# Designing a nanobody against a biotin carboxyl carrier protein

The target is the biotin carboxyl carrier protein of acetyl-CoA carboxylase from a Caldisericota bacterium, possibly just one domain of it.

Target sequence: MKENILIKIFDSAYSLMLEENLVELTWESKSERIYIRRKRESSKNLPKIEKIGEKKVEEEEKEEKGRDFVRSPINGFFYRSPSPGAPPFVDVPCEVKKGQTLCIIEAMKVMNEIKAEKDMRILRVLVENGKEVKEGQELFEIE

Starting nanobody: QVQLVESGGGLVQPGRSLRLSCAASGYDGIPKNMAWYRQAPGKQRELVASINWFGRTDYADSVKGRFTISRDNGKNTVYLQMNSLKPEDTAVYYCNVEIGDYWGQGTQVTVSS

Predicted complex (target, then binder):
Amino acid sequence: MKENILIKIFDSAYSLMLEENLVELTWESKSERIYIRRKRESSKNLPKIEKIGEKKVEEEEKEEKGRDFVRSPINGFFYRSPSPGAPPFVDVPCEVKKGQTLCIIEAMKVMNEIKAEKDMRILRVLVENGKEVKEGQELFEIE
Amino acid sequence: QVQLVESGGGLVQPGRSLRLSCAASGYDGIPKNMAWYRQAPGKQRELVASINWFGRTDYADSVKGRFTISRDNGKNTVYLQMNSLKPEDTAVYYCNVEIGDYWGQGTQVTVSS
Repeated sequence: MKENILIKIFDSAYSLMLEENLVELTWESKSERIYIRRKRESSKNLPKIEKIGEKKVEEEEKEEKGRDFVRSPINGFFYRSPSPGAPPFVDVPCEVKKGQTLCIIEAMKVMNEIKAEKDMRILRVLVENGKEVKEGQELFEIE
Repeated sequence: QVQLVESGGGLVQPGRSLRLSCAASGYDGIPKNMAWYRQAPGKQRELVASINWFGRTDYADSVKGRFTISRDNGKNTVYLQMNSLKPEDTAVYYCNVEIGDYWGQGTQVTVSS
């Protein structure tokens, strides 16, 4: 019993670390102390360089294809609506504003609203309502 | 004022079934979580099954495949169908609404030959 609770605490703490971009987190109770240290995942901070090769302007890429995604920050269960029977937060395709709720991820019995981090257009919903999702799993395709 | 009324407990022989129900009268809205807990004499209260308002369920390992939790959001009522009952299922069963917030008085389930 205690082991299952600790596992849930680890998962929740790690998800929080990812959401807040933390490298270290210490959680402490009267009888237990949990210390988590993760590798910084921002190796993509330099990808700006990888676009150097398209200096060759002879093609013209006004591509329209969104290849960006809203991803789950935690393991949990995906819901499209604020409550049973309510319309979905987003009715794709649609425009959303920064701060607008897109879905709920339920983790450890807590309903976590996932909000748009910027103005964006939602092209598709990639997960069925009520299905389990993993941290990092693509939830919406956006542009 | 929220009141939880459990029913359906009783004495049954091993292998038989019981169906528990619990209505959350006076609750404003649809409860986000409903659950059944049980407590055997001398034991700690343990979760048996839970169901959220979207219908996602969780079960204790000891009851998976035998017990089924369900709910009727129109009546704010949660049910526990208990099949293939065993003597180790003997306990007082408690209804819970909103993870620890509201508790019923409990209903006795006794499985004995």

The site combines the target's strand residues Phe77, Tyr79, Glu106, Val110 and Met111 with loop residues Ser81 through Pro84 and Lys109. The nanobody meets it mainly through CDR2, with Ile99 of CDR3 alongside. Numbering runs sequentially along each chain, without an antibody scheme.

All structures and outcomes here are model predictions, not laboratory measurements. Each mutant is built from the running best and compared with it, beginning with the starting nanobody.

## N33D and F54L

With N33D in CDR1 and F54L in CDR2, computed binding goes down. The binder's Asn33 only grazes the target's Lys109, whereas Phe54 rests against Tyr79, Ser83, Pro84 and Met111. The mutant has no reliable pose. Leucine may cover that patch less well than a ring, but the new negative charge could also be responsible.

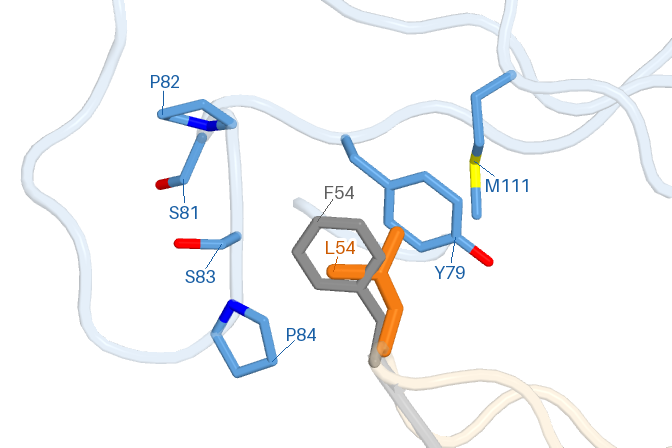
F54L overlaid on the earlier pose near Tyr79, Pro84 and Met111, with the old side chain gray, the new one orange and target residues blue. Each close-up shows one of several predicted models, with close polar atoms joined by dashes; the text follows the consensus of the predictions, so the two can differ.

## R56W

Computed binding drops with R56W in CDR2. The binder's Arg56 lies against the target's Phe77 and forms a salt bridge with Glu106, though it also sits near the like charge of Lys109. Tryptophan cannot form that bridge, a plausible reason why the model no longer places the nanobody with confidence.

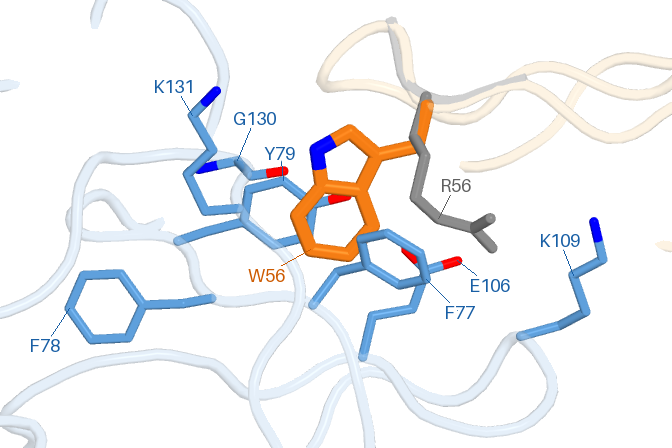
R56W overlaid on the earlier pose, near target Phe77, Glu106 and Lys109.

## F54G and I99Y

Pairing F54G with I99Y in CDR3 sends computed binding down. Glycine removes the ring that covers the target's Tyr79 and Pro84, while tyrosine adds bulk where the binder's Ile99 leans on Lys109. The pose becomes uncertain, and either replacement could be the cause.

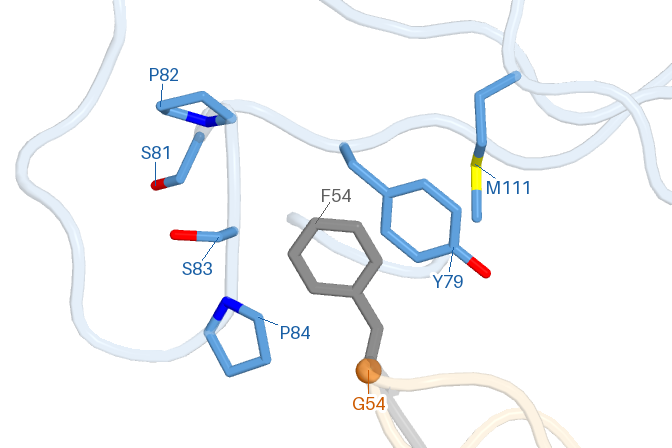
F54G overlaid on the earlier pose, near target Tyr79, Pro84 and Met111.

## F54W and R56P

The mutant carrying F54W and R56P loses computed binding. Tryptophan keeps the binder's position 54 aromatic but enlarges it. Proline gives up the salt bridge to the target's Glu106 and constrains the CDR2 backbone. No dependable pose emerges, so we cannot tell whether the larger ring fits.

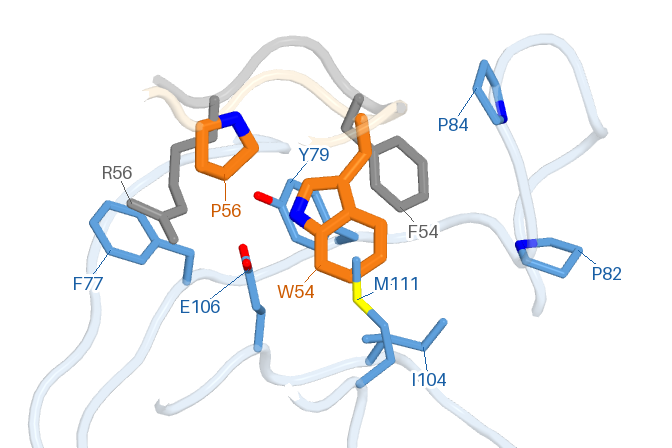
F54W and R56P overlaid on the earlier pose, near target Phe77, Tyr79, Pro84 and Glu106.

## R56F

R56F alone lowers computed binding. Phenylalanine could in principle stack with the target's Phe77, yet the model finds no convincing arrangement. As with tryptophan, a ring seems a poor substitute for arginine's reach and charge beside Glu106.

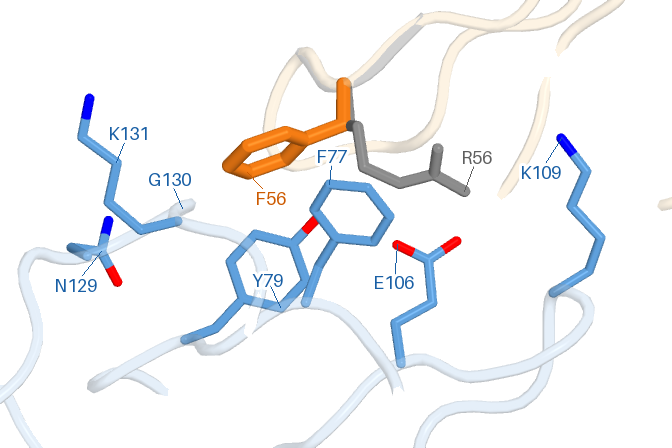
R56F overlaid on the earlier pose, near target Phe77, Tyr79 and Glu106.

## R56K and D58E

Computed binding falls with R56K and D58E, both in CDR2. The original residues form salt bridges, Arg56 with the target's Glu106 and Asp58 with its Lys109. Both charges survive, but the pose is unresolved. Side-chain geometry may therefore matter at one or both positions.

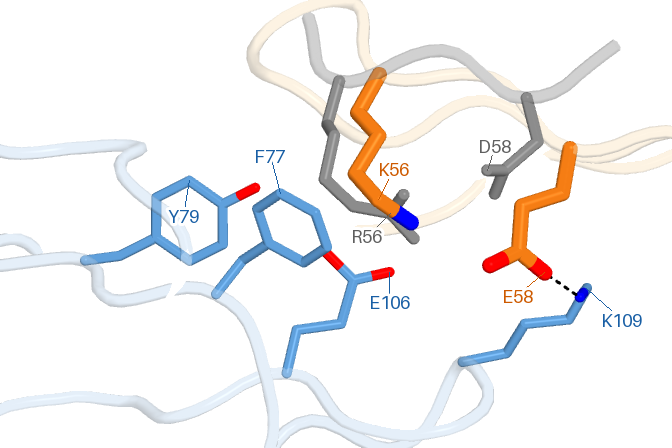
R56K and D58E with target Phe77, Tyr79, Glu106 and Lys109.

## F54S and D58G

Combining F54S with D58G takes computed binding down. Small, polar serine replaces the ring against the target's Tyr79 and Met111, and glycine removes the charge paired with Lys109. The mutant cannot be placed reliably, and the two losses cannot be separated.

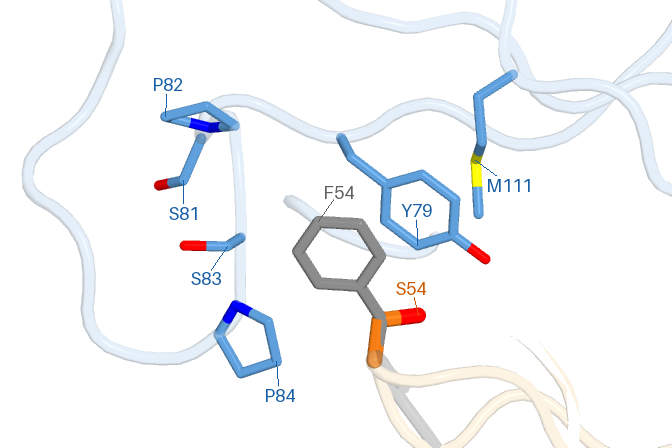
F54S overlaid on the earlier pose, near target Tyr79, Pro84 and Met111.

## K32P

With K32P in CDR1, computed binding declines. The binder's Lys32 has no consistent contact with the target, so lost contacts do not explain this or the uncertain pose. Proline might alter the shape of the loop.

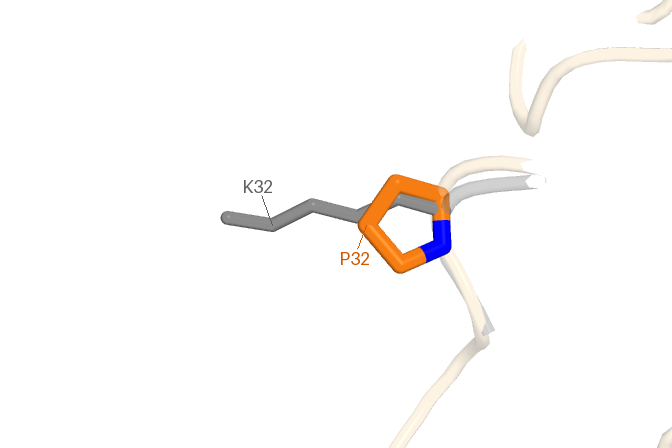
K32P overlaid on the earlier pose, with no target residue close enough to draw.

## W53M

Computed binding goes up with W53M in CDR2. The binder's Trp53 sits against the target's Ser83 and Pro84. Methionine keeps those contacts and also reaches Met111 as the pose shifts. A slimmer, flexible side chain may settle more easily against this surface. This mutant becomes the running best.

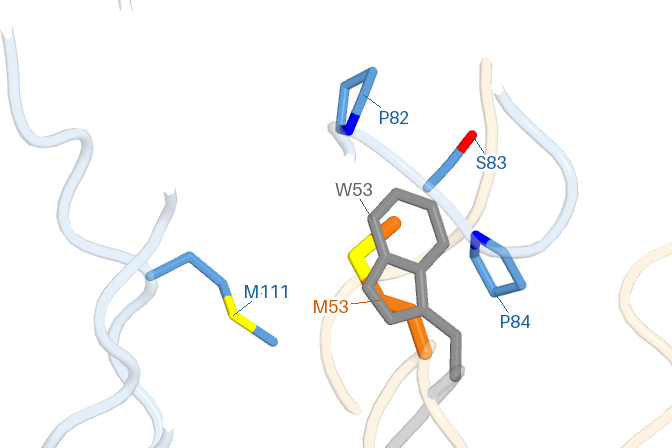
W53M with target Pro82, Ser83, Pro84 and Met111.

## F54I and R56V

F54I together with R56V brings computed binding down sharply. Short, branched side chains replace both the ring against the target's Tyr79 and the arginine bridging to Glu106. No trustworthy pose remains. Weakening both the hydrophobic and charged contacts could account for the size of the drop.

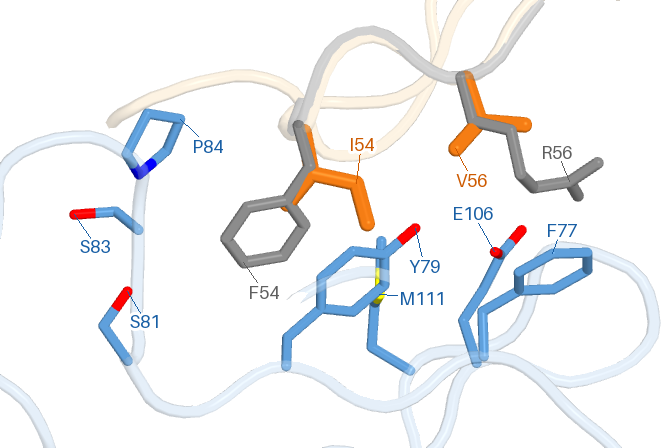
F54I and R56V overlaid on the earlier pose, near target Phe77, Tyr79, Pro84 and Glu106.

## T57A and I99N

Computed binding rises with T57A in CDR2 and I99N in CDR3. Neither threonine nor alanine at 57 keeps a steady hold on the target. At 99, asparagine trades isoleucine's packing against Lys109 for a hydrogen bond to that residue's backbone. The pose shifts, and the binder's Ser50 now nestles against Lys109 too.

The new bond may help, but an indirect effect of Ala57 is also possible. Both replacements join the running best.

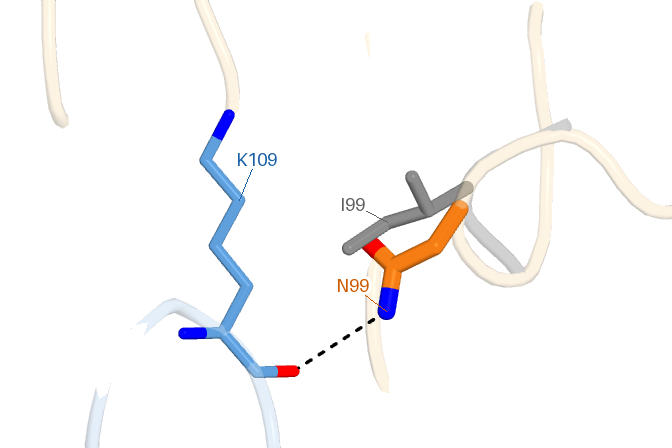
I99N beside target Lys109.

## N33Y and N99V

Adding N33Y and N99V pushes computed binding up. Where the binder's Asn33 only skims the target's Lys109, Tyr33 lies against Glu106, Lys109 and Met111 and hydrogen-bonds to Glu106. Tyrosine suits this mixed surface, offering a ring for the nonpolar parts and a hydroxyl for the acid.

Val99 gives up the backbone hydrogen bond and hardly reaches Lys109. The binder also loses Ser50's packing against Lys109 and Met53's against Met111. Tyr33 is the likelier source of the gain, though it is not tested alone. Both replacements carry forward.

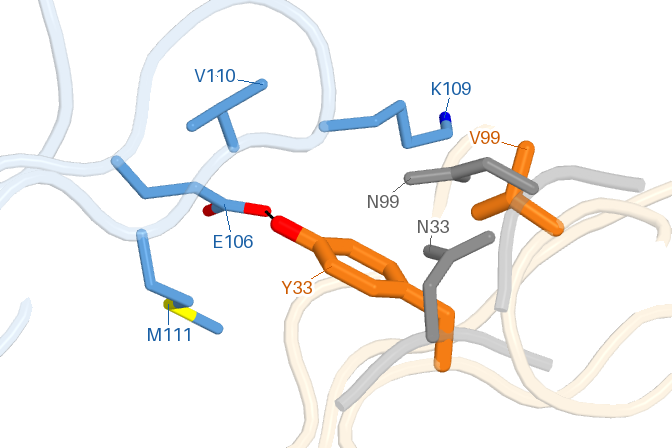
N33Y and N99V with target Glu106, Lys109, Val110 and Met111.

## D58E

D58E on its own leaves computed binding essentially unchanged. The binder's Asp58 forms a salt bridge with the target's Lys109, while the longer glutamate only brushes it. That bridge appears dispensable in this design. The running best keeps Asp58.

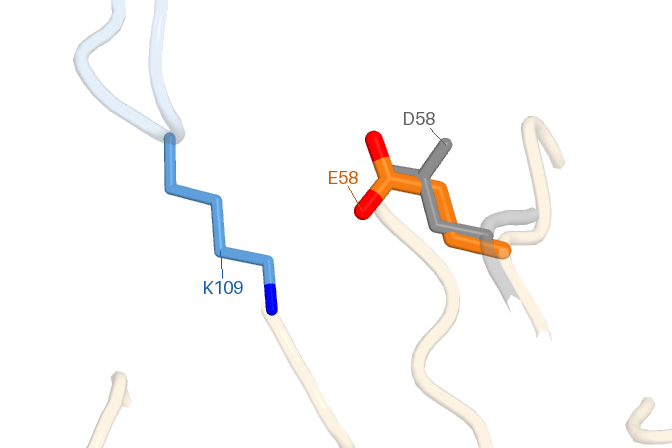
D58E beside target Lys109.

## N52R

Computed binding plunges with N52R in CDR2. The binder's Asn52 hydrogen-bonds to the target's Tyr79 and Glu106 and tucks against Met111. Arginine might seem a good partner for Glu106, but the model cannot settle on a pose. It is probably too long for this spot, and it brings positive charge toward Lys109.

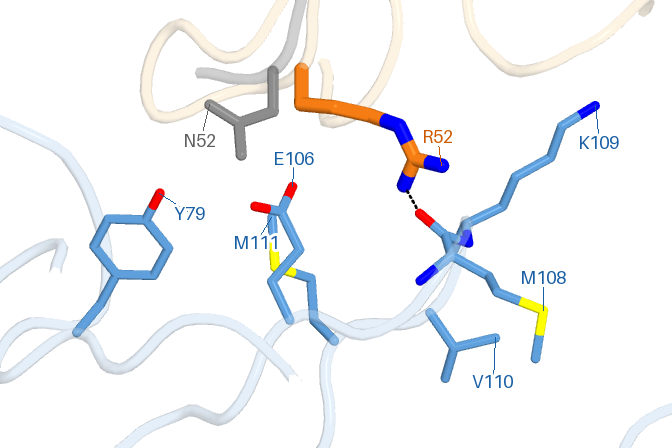
N52R with target Tyr79, Glu106, Lys109 and Met111.

## N52I

N52I reduces computed binding. Isoleucine fits against the target's Tyr79, Glu106, Lys109 and Met111 but cannot make asparagine's hydrogen bonds. The binder's Tyr33 also loses its bond to Glu106 and its packing against Glu106 and Met111. Met53 regains Met111, while Arg56 comes near the like charge of Lys109. Extra nonpolar contact apparently cannot repay the disrupted polar network.

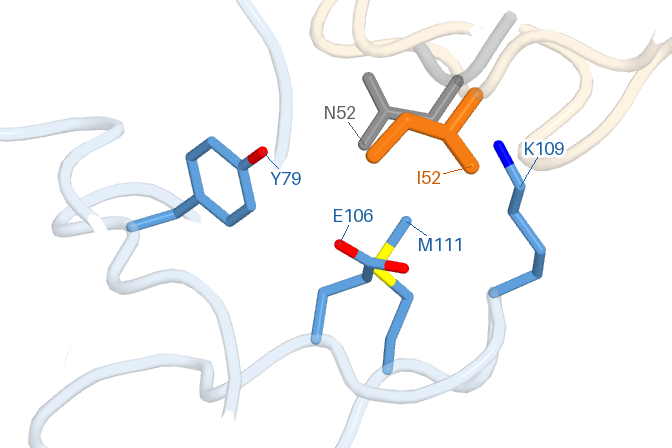
N52I with target Tyr79, Glu106, Lys109 and Met111.

## Y33H and D58Q

With Y33H and D58Q, computed binding goes down. The binder's His33 touches the target's Lys109 and hydrogen-bonds to its backbone, but lacks tyrosine's contacts with Glu106 and Met111. Gln58 turns the Lys109 salt bridge into a hydrogen bond. Asn52 gains packing against Glu106, and Met53 against Met111.

Since D58E lost the bridge at no clear cost, losing tyrosine is the likelier cause, although glutamine also removes a charge.

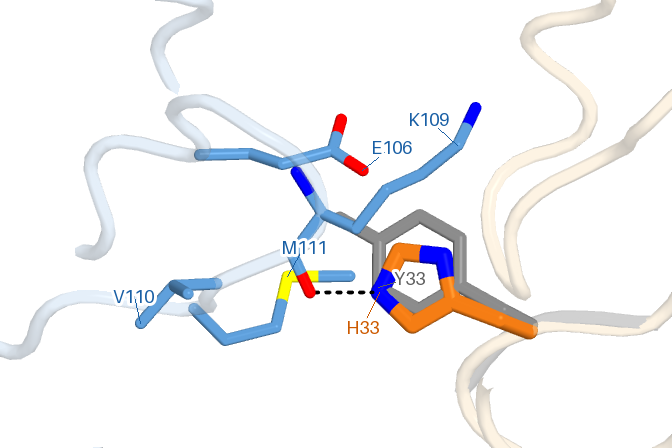
Y33H near target Glu106, Lys109 and Met111, with the old binder overlaid on the new pose.

## The final design

The overall best is the mutant made with N33Y and N99V, which differs from the start by N33Y, W53M, T57A and I99V. Its computed binding is far higher than the start's, and the predicted interface is moderately confident.

Final nanobody: QVQLVESGGGLVQPGRSLRLSCAASGYDGIPKYMAWYRQAPGKQRELVASINMFGRADYADSVKGRFTISRDNGKNTVYLQMNSLKPEDTAVYYCNVEVGDYWGQGTQVTVSS

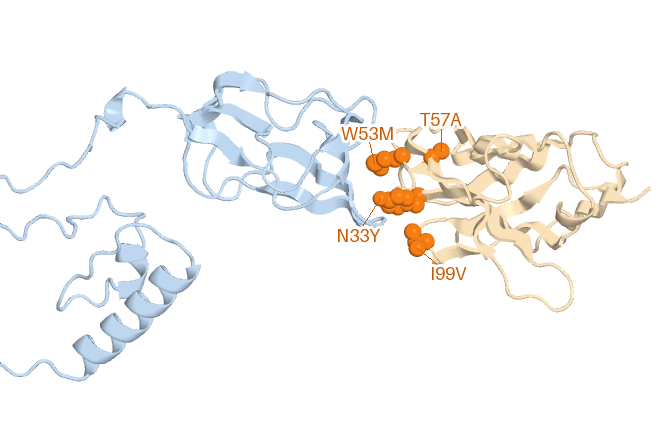
The final complex, with the target pale blue, the binder pale orange and side chains that differ from the start as orange spheres.

## What this target wants

The predictions favor a network around the target's Glu106: tyrosine at binder position 33, a compact hydrogen-bonding asparagine at 52 that also engages Tyr79, and arginine at 56 that also rests on Phe77.

Beside it, they favor flexible methionine over tryptophan at 53, against Ser83 and Pro84. Phenylalanine at 54 covers those residues along with Tyr79 and Met111. Every mutant replacing it fares worse, though each carries a second replacement.

The binder's Ser50 and Asp58 supply polar partners for Lys109, but glutamate is tolerated at 58, and position 99 seems not to need close contact. The predictions argue against long or nonpolar side chains at 52, aromatic rings at 56 and proline at 32.